Design review of an antibody Fv against a DUF2173 family protein

Target, a DUF2173 family protein from Pseudomonadota: MDLQKLMELPGALAAFTYSDRGDLQAHELREGTEITPQMLDLLSRSCVANLAIAGMEARGWEAVTGQSGFQPLKGFSVVGLEWSVVVNGNSGVVIRNRDVDYEAAFAALQVA

Starting Fv: VH: QVQLQQSRAELARPGASVKMSCKASGYTFTDHYIQWVKQRPGQALEWIGYIDPFFGRSKNNQKFKDKATLTADKSSSTAYMQLSSLTSDDSAVYYCARRYGGTAYWGQGTTLTVSS VL: DIVLTQSPAILSVTPGDSVSLSCRASQSVYDDLHWYQQRSHESPRLLITYADRLASGIPSRFSGNGSGTDFTLNINSVETEDFGMYFCQQNYRSPLTFGGGTKLEIK

Predicted structure:
């Protein structure tokens, strides 16, 4: 995983990887960012939990509707007031909202 | 109040090594990288690299890969830079620094003089 | 490496003058361009972050603008404490790089 390439996304503030249990494993931080490793460690656990819940919802959707467009889940994003986190697998990037390109971020996470 | 207190000026001979320190206070040491910067008289500032005290990992400018070793000691909240195989080109002021939001914190600098 | 080219190298002014300092990047750094002041025998002091955001404790006579490759630091009504060196610095791509500086000196 080359976190420095994720940091080349415009507006990227942090890039990180985590274990299947949600423990932070690695990170890169933009100089001067307000994001800390402790925040990314907490976020990593939330990402594991969110993906698990979303996976159950996607299976339930397919079972009821016959539509399989959510499966398998590629990842997800959380869009906050100022920041978005984009996650695929066990990797993520935090990007400021005014610069975020969600498709570019997902594409970069698939390669990284 | 955040402070970065650097070690005293160093005088060294060519071929030797020196280890200088940057003691941090006023914040949680593991929350932020510490950057190291070189400044020779009359020249631009050069980025050496950073130490990530959370994992104890560093990243160096390729130019300094074999010159500088960056470490941190969490128990003393101190970052270290060791410069090896010294030459006269290593004579400079060295700064440690970190930034948070719209504020920058710089150490006072450690002057290294390498003379034969 | 991203090269930052500052101009002019030396700028001689009288207190009260308004000046503009230029920093040009060899490739786009978006808004990840920062300005530092360094007085003789002192550590650098952050003036402007992200091209146009005034750093904490910096007087409003300082301002910045630009994006991409062309950036400007403005000093409105230079004061005697403003003389010294000014550097731009990009934080977009490793290695982090600094410009060569502009010396602001009394005329």
């Amino acid at each position: 995983m080359d976190l420095q390439k994720l940091m080349e996304l415009p507006g990227a503030l942090a890039a990180f990887t985590y274990s299947d249990r949600g423990d932070l494993q690695a990170h890169e931080l933009r100089e001067g960012t307000e994001i800390t490793p402790q925040m990314l460690d907490l976020l990593s656990r939330s990402c594991v939990a969110n993906l698990a819940i979303a996976g159950m919802e996607a299976r339930g959707w397919e079972a009821v509707t016959g539509q399989s467009g959510f499966q398998p889940l590629k990842g997800f994003s959380v869009v906050g007031l100022e920041w978005s986190v984009v996650v695929n697998g066990n990797s993520g990037v935090v990007i400021r909202n005014r610069d975020v390109d969600y498709e570019a971020a997902f594409a970069a996470l698939q390669v990284a | 109040q955040v402070q970065l207190q650097q070690s005293r000026a160093e005088l060294a001979r060519p071929g030797a090594s020196v280890k200088m320190s940057c003691k941090a206070s006023g914040y949680t040491f593991t929350d932020h990288y510490i950057q190291w910067v070189k400044q020779r008289p009359g020249q631009a500032l050069e980025w050496i690299g950073y130490i990530d005290p959370f994992f104890g990992r560093s990243k160096n400018n390729q130019k300094f890969k074999d010159k500088a070793t960056l470490t941190a000691d969490k128990s003393s909240s101190t970052a270290y830079m060791q410069l090896s195989s010294l030459t006269s080109d290593d004579s400079a002021v060295y700064y440690c620094a970190r930034r948070y939001g719209g504020t920058a914190y710089w150490g006072q600098g450690t002057t290294l003089t390498v003379s034969s | 490496d991203i090269v930052l080219t500052q101009s002019p190298a030396i700028l001689s002014v009288t207190p009260g003058d308004s000046v503009s300092l230029s920093c040009r990047a060899s490739q786009s750094v978006y808004d990840d361009l920062h300005w530092y002041q360094q007085r003789s025998h002192e550590s650098p002091r952050l003036l402007i972050t992200y091209a146009d955001r005034l750093a904490s404790g910096i007087p409003s006579r300082f301002s910045g603008n630009g994006s991409g490759t062309d950036f400007t630091l403005n000093i409105n009504s230079v004061e005697t404490e403003d003389f010294g060196m000014y550097f731009c610095q990009q934080n977009y791509r490793s290695p982090l790089t600094f410009g060569g500086g502009t010396k602001l000196e009394i005329k």

The site centred on a target strand, Q25 to L29, and the following loop, R30 to T36, with Q4, E8, P10, P37, R96 and R98 around them. The heavy chain covered the strand and much of the loop, while the light chain met target E8, P10, R30, E31, R96 and R98. Binder residues are labelled heavy or light and numbered sequentially along each chain, without an antibody numbering scheme. All structures and binding effects here were computed, and none was measured.

Each mutant was compared with the parent sequence, meaning the best design at that point.

1. In the heavy F54Y mutant, predicted binding was stronger than in the parent sequence, and the mutation was kept. Both rings rested against target P37 from CDR-H2, and the added hydroxyl made no new hydrogen bond. Elsewhere, light D31 came close to the like-charged target D99. These contacts did not explain the gain.

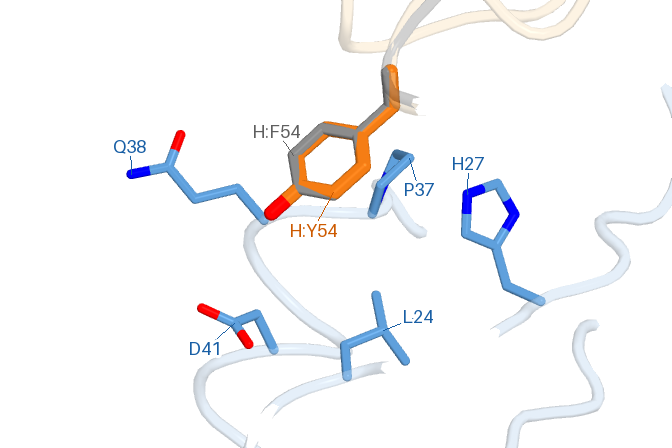
Heavy F54Y, with the old side chain in gray, the new one in orange and target L24, H27, P37, Q38 and D41 in blue. These views use one predicted model apiece and draw its polar contacts as dashes; a bond that most other predictions lack is treated as absent in the text.

2. The light L96G mutant was predicted to lose a great deal of affinity and was dropped. The CDR-L3 leucine had only grazed target E31, yet with glycine the complex could not be placed reliably. This position usually lies where the heavy and light domains meet, so losing its side chain may have undermined the binding loops.

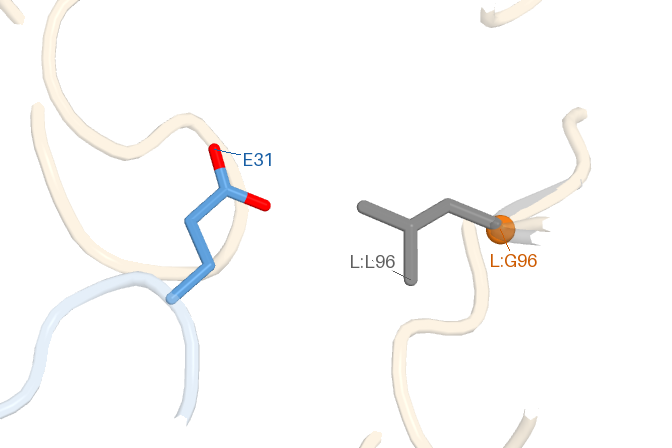
Light L96G laid onto the pose of the parent sequence, beside target E31.

3. Heavy Y33K seemed to hurt modelled binding severely and was discarded. The CDR-H1 tyrosine had lain against target H27 and L29, hydrogen bonding to both backbones and to the histidine side chain. No dependable binding geometry emerged for the mutant. A flexible, charged lysine was probably a poor match for this partly nonpolar stretch of strand.

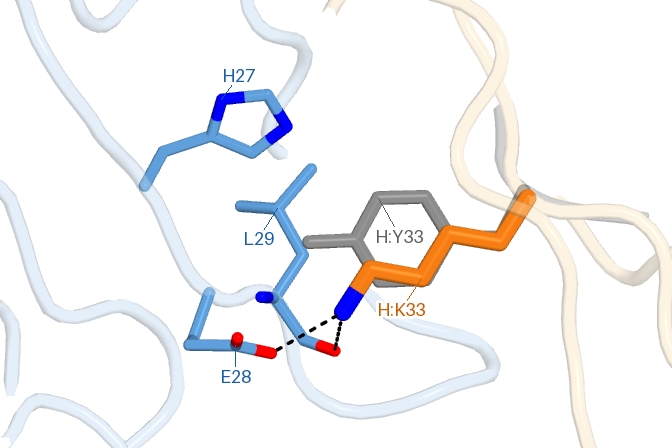
Heavy Y33K with target H27, E28 and L29.

4. When light S94L was introduced, computed binding improved, and the mutant became the parent sequence. Serine in CDR-L3 had scarcely reached target Q4, whereas leucine packed against it. Heavy K59 exchanged its hydrogen bond to Q4 for a salt bridge with target E28, heavy Y50 gained packing on E28, and light D31 was no longer close to target D99. The larger side chain plausibly helped both by filling space and by rearranging its neighbours.

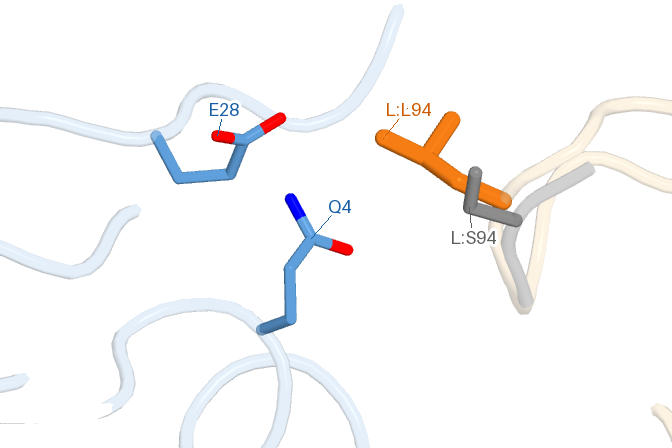
Light S94L with target Q4 and E28.

5. After light Y30F, predicted affinity was about level with the parent sequence, so tyrosine stayed. Either ring in this CDR-L1 position sat against target P10. Aromatic faces pack well on proline, and the hydroxyl appeared to add little.

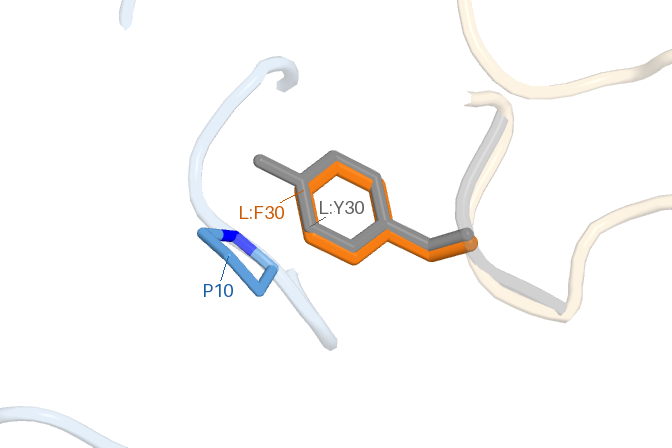
Light Y30F with target P10.

6. The light D32N mutant showed better predicted binding and was carried forward. The CDR-L1 aspartate had formed a salt bridge with target R30, which asparagine only brushed. Light N91 now packed against R30, and heavy R99 gained a salt bridge with target E31 and a hydrogen bond to its backbone. E31 lost its hydrogen bonds with heavy Q35 and the heavy R99 backbone. The original salt bridge may not have repaid the cost of stripping water from the aspartate, or the new arrangement around E31 may have been worth more.

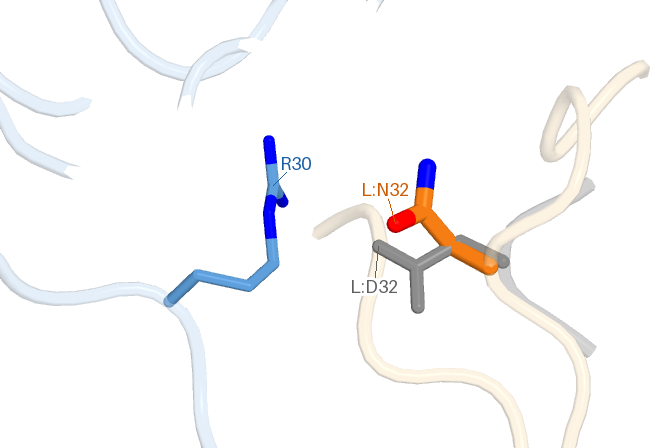
Light D32N with target R30.

7. In the heavy Y33W mutant, modelled binding was far weaker than in the parent sequence, and tyrosine was retained. Tryptophan packed against target E28 and L29, giving up the tyrosine's contact with H27 and its hydrogen bonds to H27 and the L29 backbone. Heavy D52 also stopped packing on H27, although heavy Q35 regained its hydrogen bond to target E31. The larger ring probably could not fit where tyrosine had.

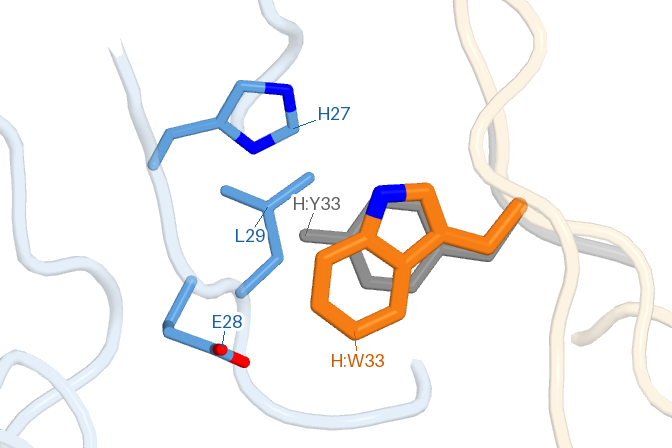
Heavy Y33W with target H27, E28 and L29.

8. The light L94M mutant was predicted to keep roughly the affinity of the parent sequence and was not adopted. Methionine preserved the packing on target Q4 and also reached E28. A medium-sized nonpolar side chain seemed sufficient, with no evident reward for extra reach.

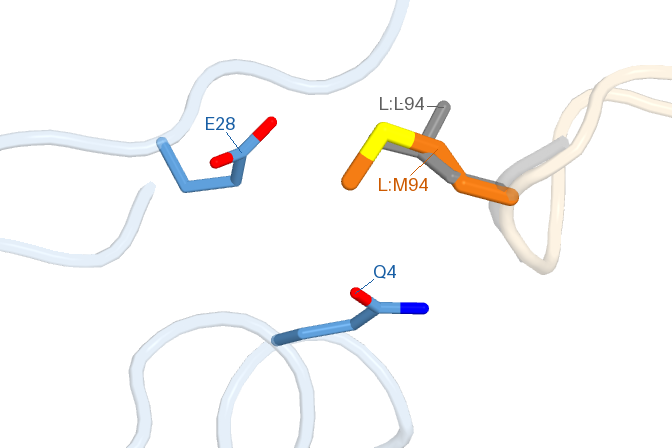
Light L94M with target Q4 and E28.

9. Light Y92K seemed neutral for computed binding, leaving the parent sequence unchanged. The CDR-L3 tyrosine had packed against target E8 and hydrogen bonded to its backbone. Lysine lost both contacts but kept the hydrogen bond from its own backbone to target R30, which suggested that the ring contributed little on balance.

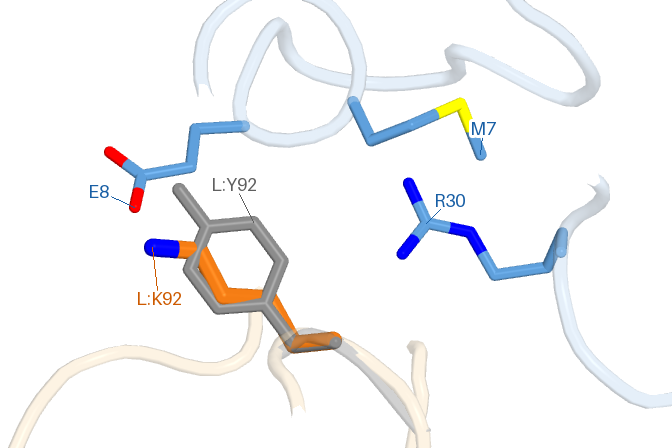
Light Y92K with target M7, E8 and R30.

10. When heavy D31W was introduced, predicted binding stayed about the same, and aspartate remained. Both residues lay against target T36 from CDR-H1, and tryptophan extended to Q38. Covering more of this polar edge of the site apparently offered little to a large hydrophobic ring.

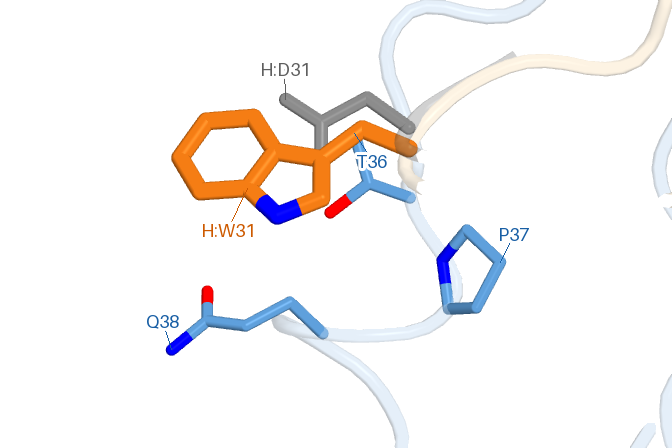
Heavy D31W with target T36, P37 and Q38.

11. After light Q89N, modelled affinity was on a par with the parent sequence, and the mutation was set aside. Glutamine at the base of CDR-L3 had made only marginal contact with target E31, and the shorter asparagine had no consistent contact with the target. The backbone hydrogen bond between heavy G101 and target G32 also disappeared, at no apparent cost.

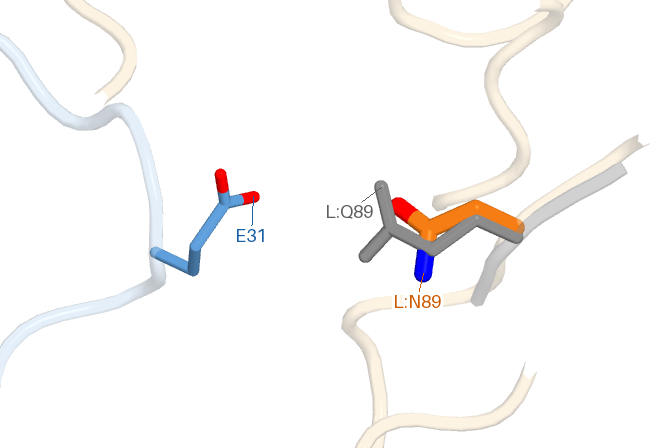
Light Q89N with target E31.

12. The heavy Y33S mutant showed poorer predicted binding and was dropped. Serine kept none of the tyrosine's packing or hydrogen bonds with target H27 and L29. Heavy D52 lost its packing on H27, and heavy R57 its hydrogen bond to the target Q25 backbone. So small a side chain may have left a gap that loosened the neighbouring hold on the strand.

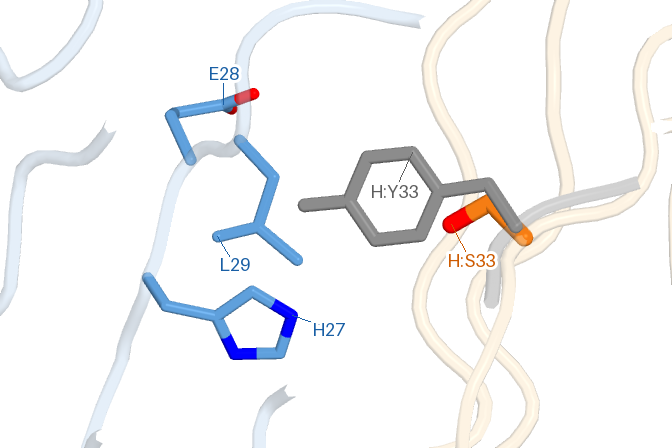
Heavy Y33S with target H27, E28 and L29.

13. Light Y92R seemed to make little difference to predicted binding and was not kept. Arginine reproduced the tyrosine's packing on target E8 and its hydrogen bond to the E8 backbone. It also kept its own backbone bond to target R30, but placed a positive charge near that arginine, and the bond between heavy G101 and target G32 was lost. The position again appeared tolerant of a long basic side chain.

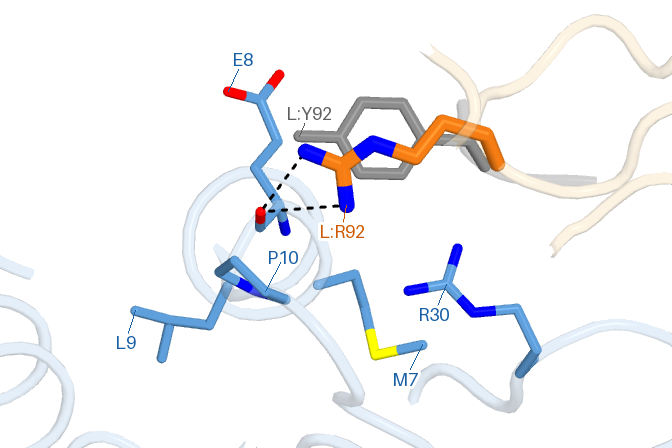
Light Y92R with target M7, E8, L9, P10 and R30.

14. The heavy Y33N mutant was expected to hold about the same affinity as the parent sequence, which stayed in place. Asparagine only skimmed target H27 and L29, without the tyrosine's hydrogen bonds, and heavy D52 lost its packing on H27. Unlike serine, it left the bond between heavy R57 and target Q25 intact. That may have mattered, but the contacts did not explain how asparagine matched tyrosine.

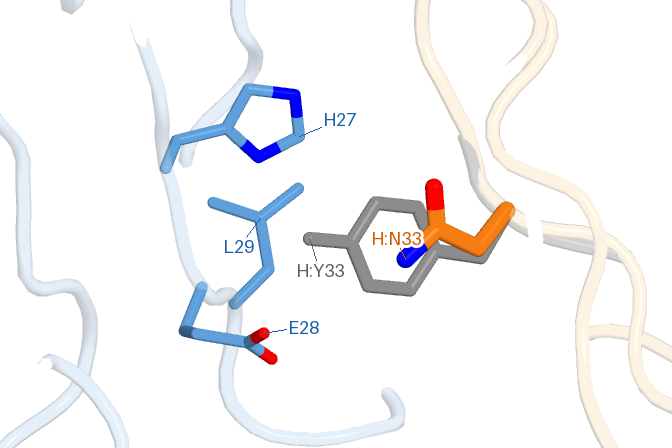
Heavy Y33N with target H27, E28 and L29.

15. Light N32M looked neutral for modelled binding, so asparagine was retained. Methionine packed against target G11 and R30, where asparagine had made only slight contact with R30, while heavy R99 lost its hydrogen bond to the target E31 backbone. Two quite different uncharged residues thus fared alike, consistent with the earlier gain coming from removal of the aspartate's charge.

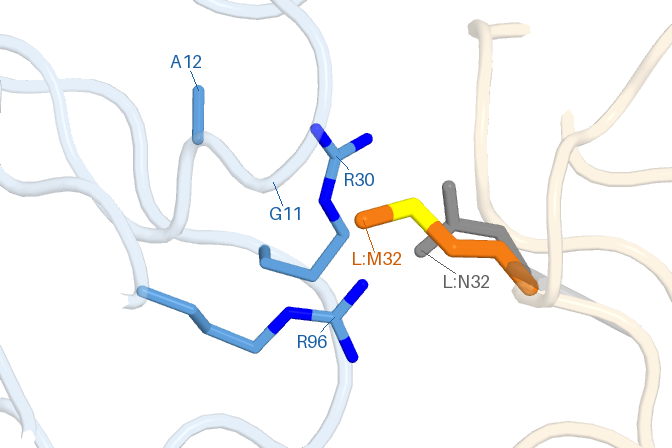
Light N32M with target G11, A12, R30 and R96.

16. When heavy Y54N was introduced, computed binding weakened, and the mutation was rejected. Asparagine still contacted target P37, but heavy D52 lost its packing on H27. Heavy R57 left the target Q25 backbone for a hydrogen bond to the H27 backbone and a salt bridge with E28. An aromatic ring probably covered the proline better than a small amide and may have helped hold CDR-H2 in position.

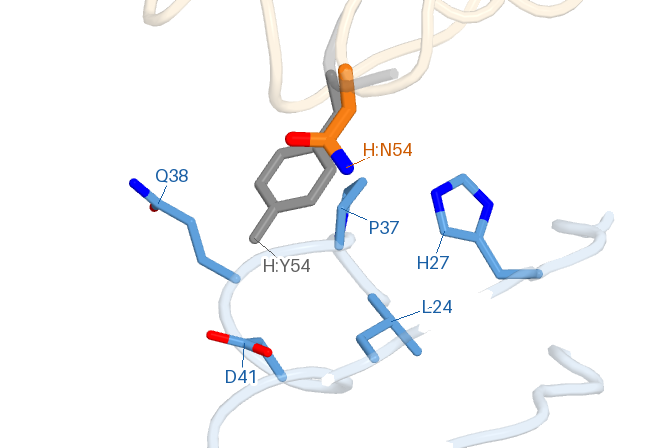
Heavy Y54N with target L24, H27, P37, Q38 and D41.

The best design was heavy F54Y + light S94L + light D32N. Its predicted binding was far better than that of the starting Fv, and its interface was modelled with confidence.

Final Fv: VH: QVQLQQSRAELARPGASVKMSCKASGYTFTDHYIQWVKQRPGQALEWIGYIDPYFGRSKNNQKFKDKATLTADKSSSTAYMQLSSLTSDDSAVYYCARRYGGTAYWGQGTTLTVSS VL: DIVLTQSPAILSVTPGDSVSLSCRASQSVYDNLHWYQQRSHESPRLLITYADRLASGIPSRFSGNGSGTDFTLNINSVETEDFGMYFCQQNYRLPLTFGGGTKLEIK

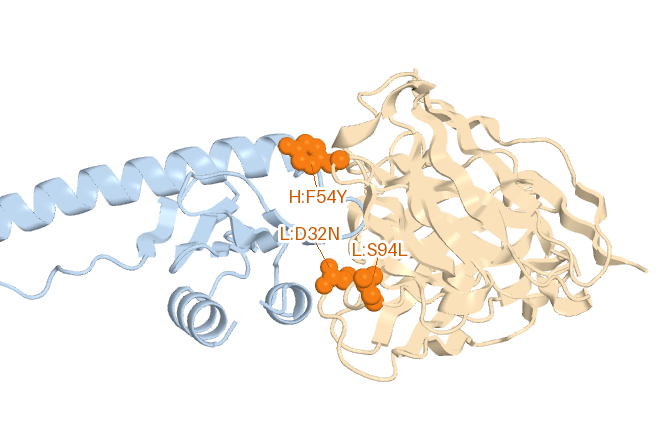
The whole final complex, with the target in pale blue, the binder in pale orange and the side chains that differ from the start as orange spheres.

The predictions favored a binder that held both the target strand and the loop after it. Along the strand, heavy Y33, D52, F55 and R57 engaged target Q25, H27 and L29, while heavy Y50 and K59 paired with E28. In the loop, heavy R99 and light N91 held target E31, and the backbones of light N91 and Y92 bonded to R30. Of these binder positions, only heavy 33 and light 92 were varied, so the case for the others rested on contacts alone.

The favored side chains were tyrosine at heavy 54 against target P37, leucine or methionine at light 94 against Q4, and an uncharged residue such as asparagine or methionine at light 32 beside R30. Heavy 33 did best with tyrosine or asparagine. Light 30, 89 and 92 and heavy 31 accepted the replacements tried without benefiting from them.

The predictions argued most strongly against lysine or tryptophan at heavy 33 and against replacing light L96 with glycine. They also disfavored serine at heavy 33, asparagine at heavy 54, and aspartate at light 32, despite its salt bridge with the target.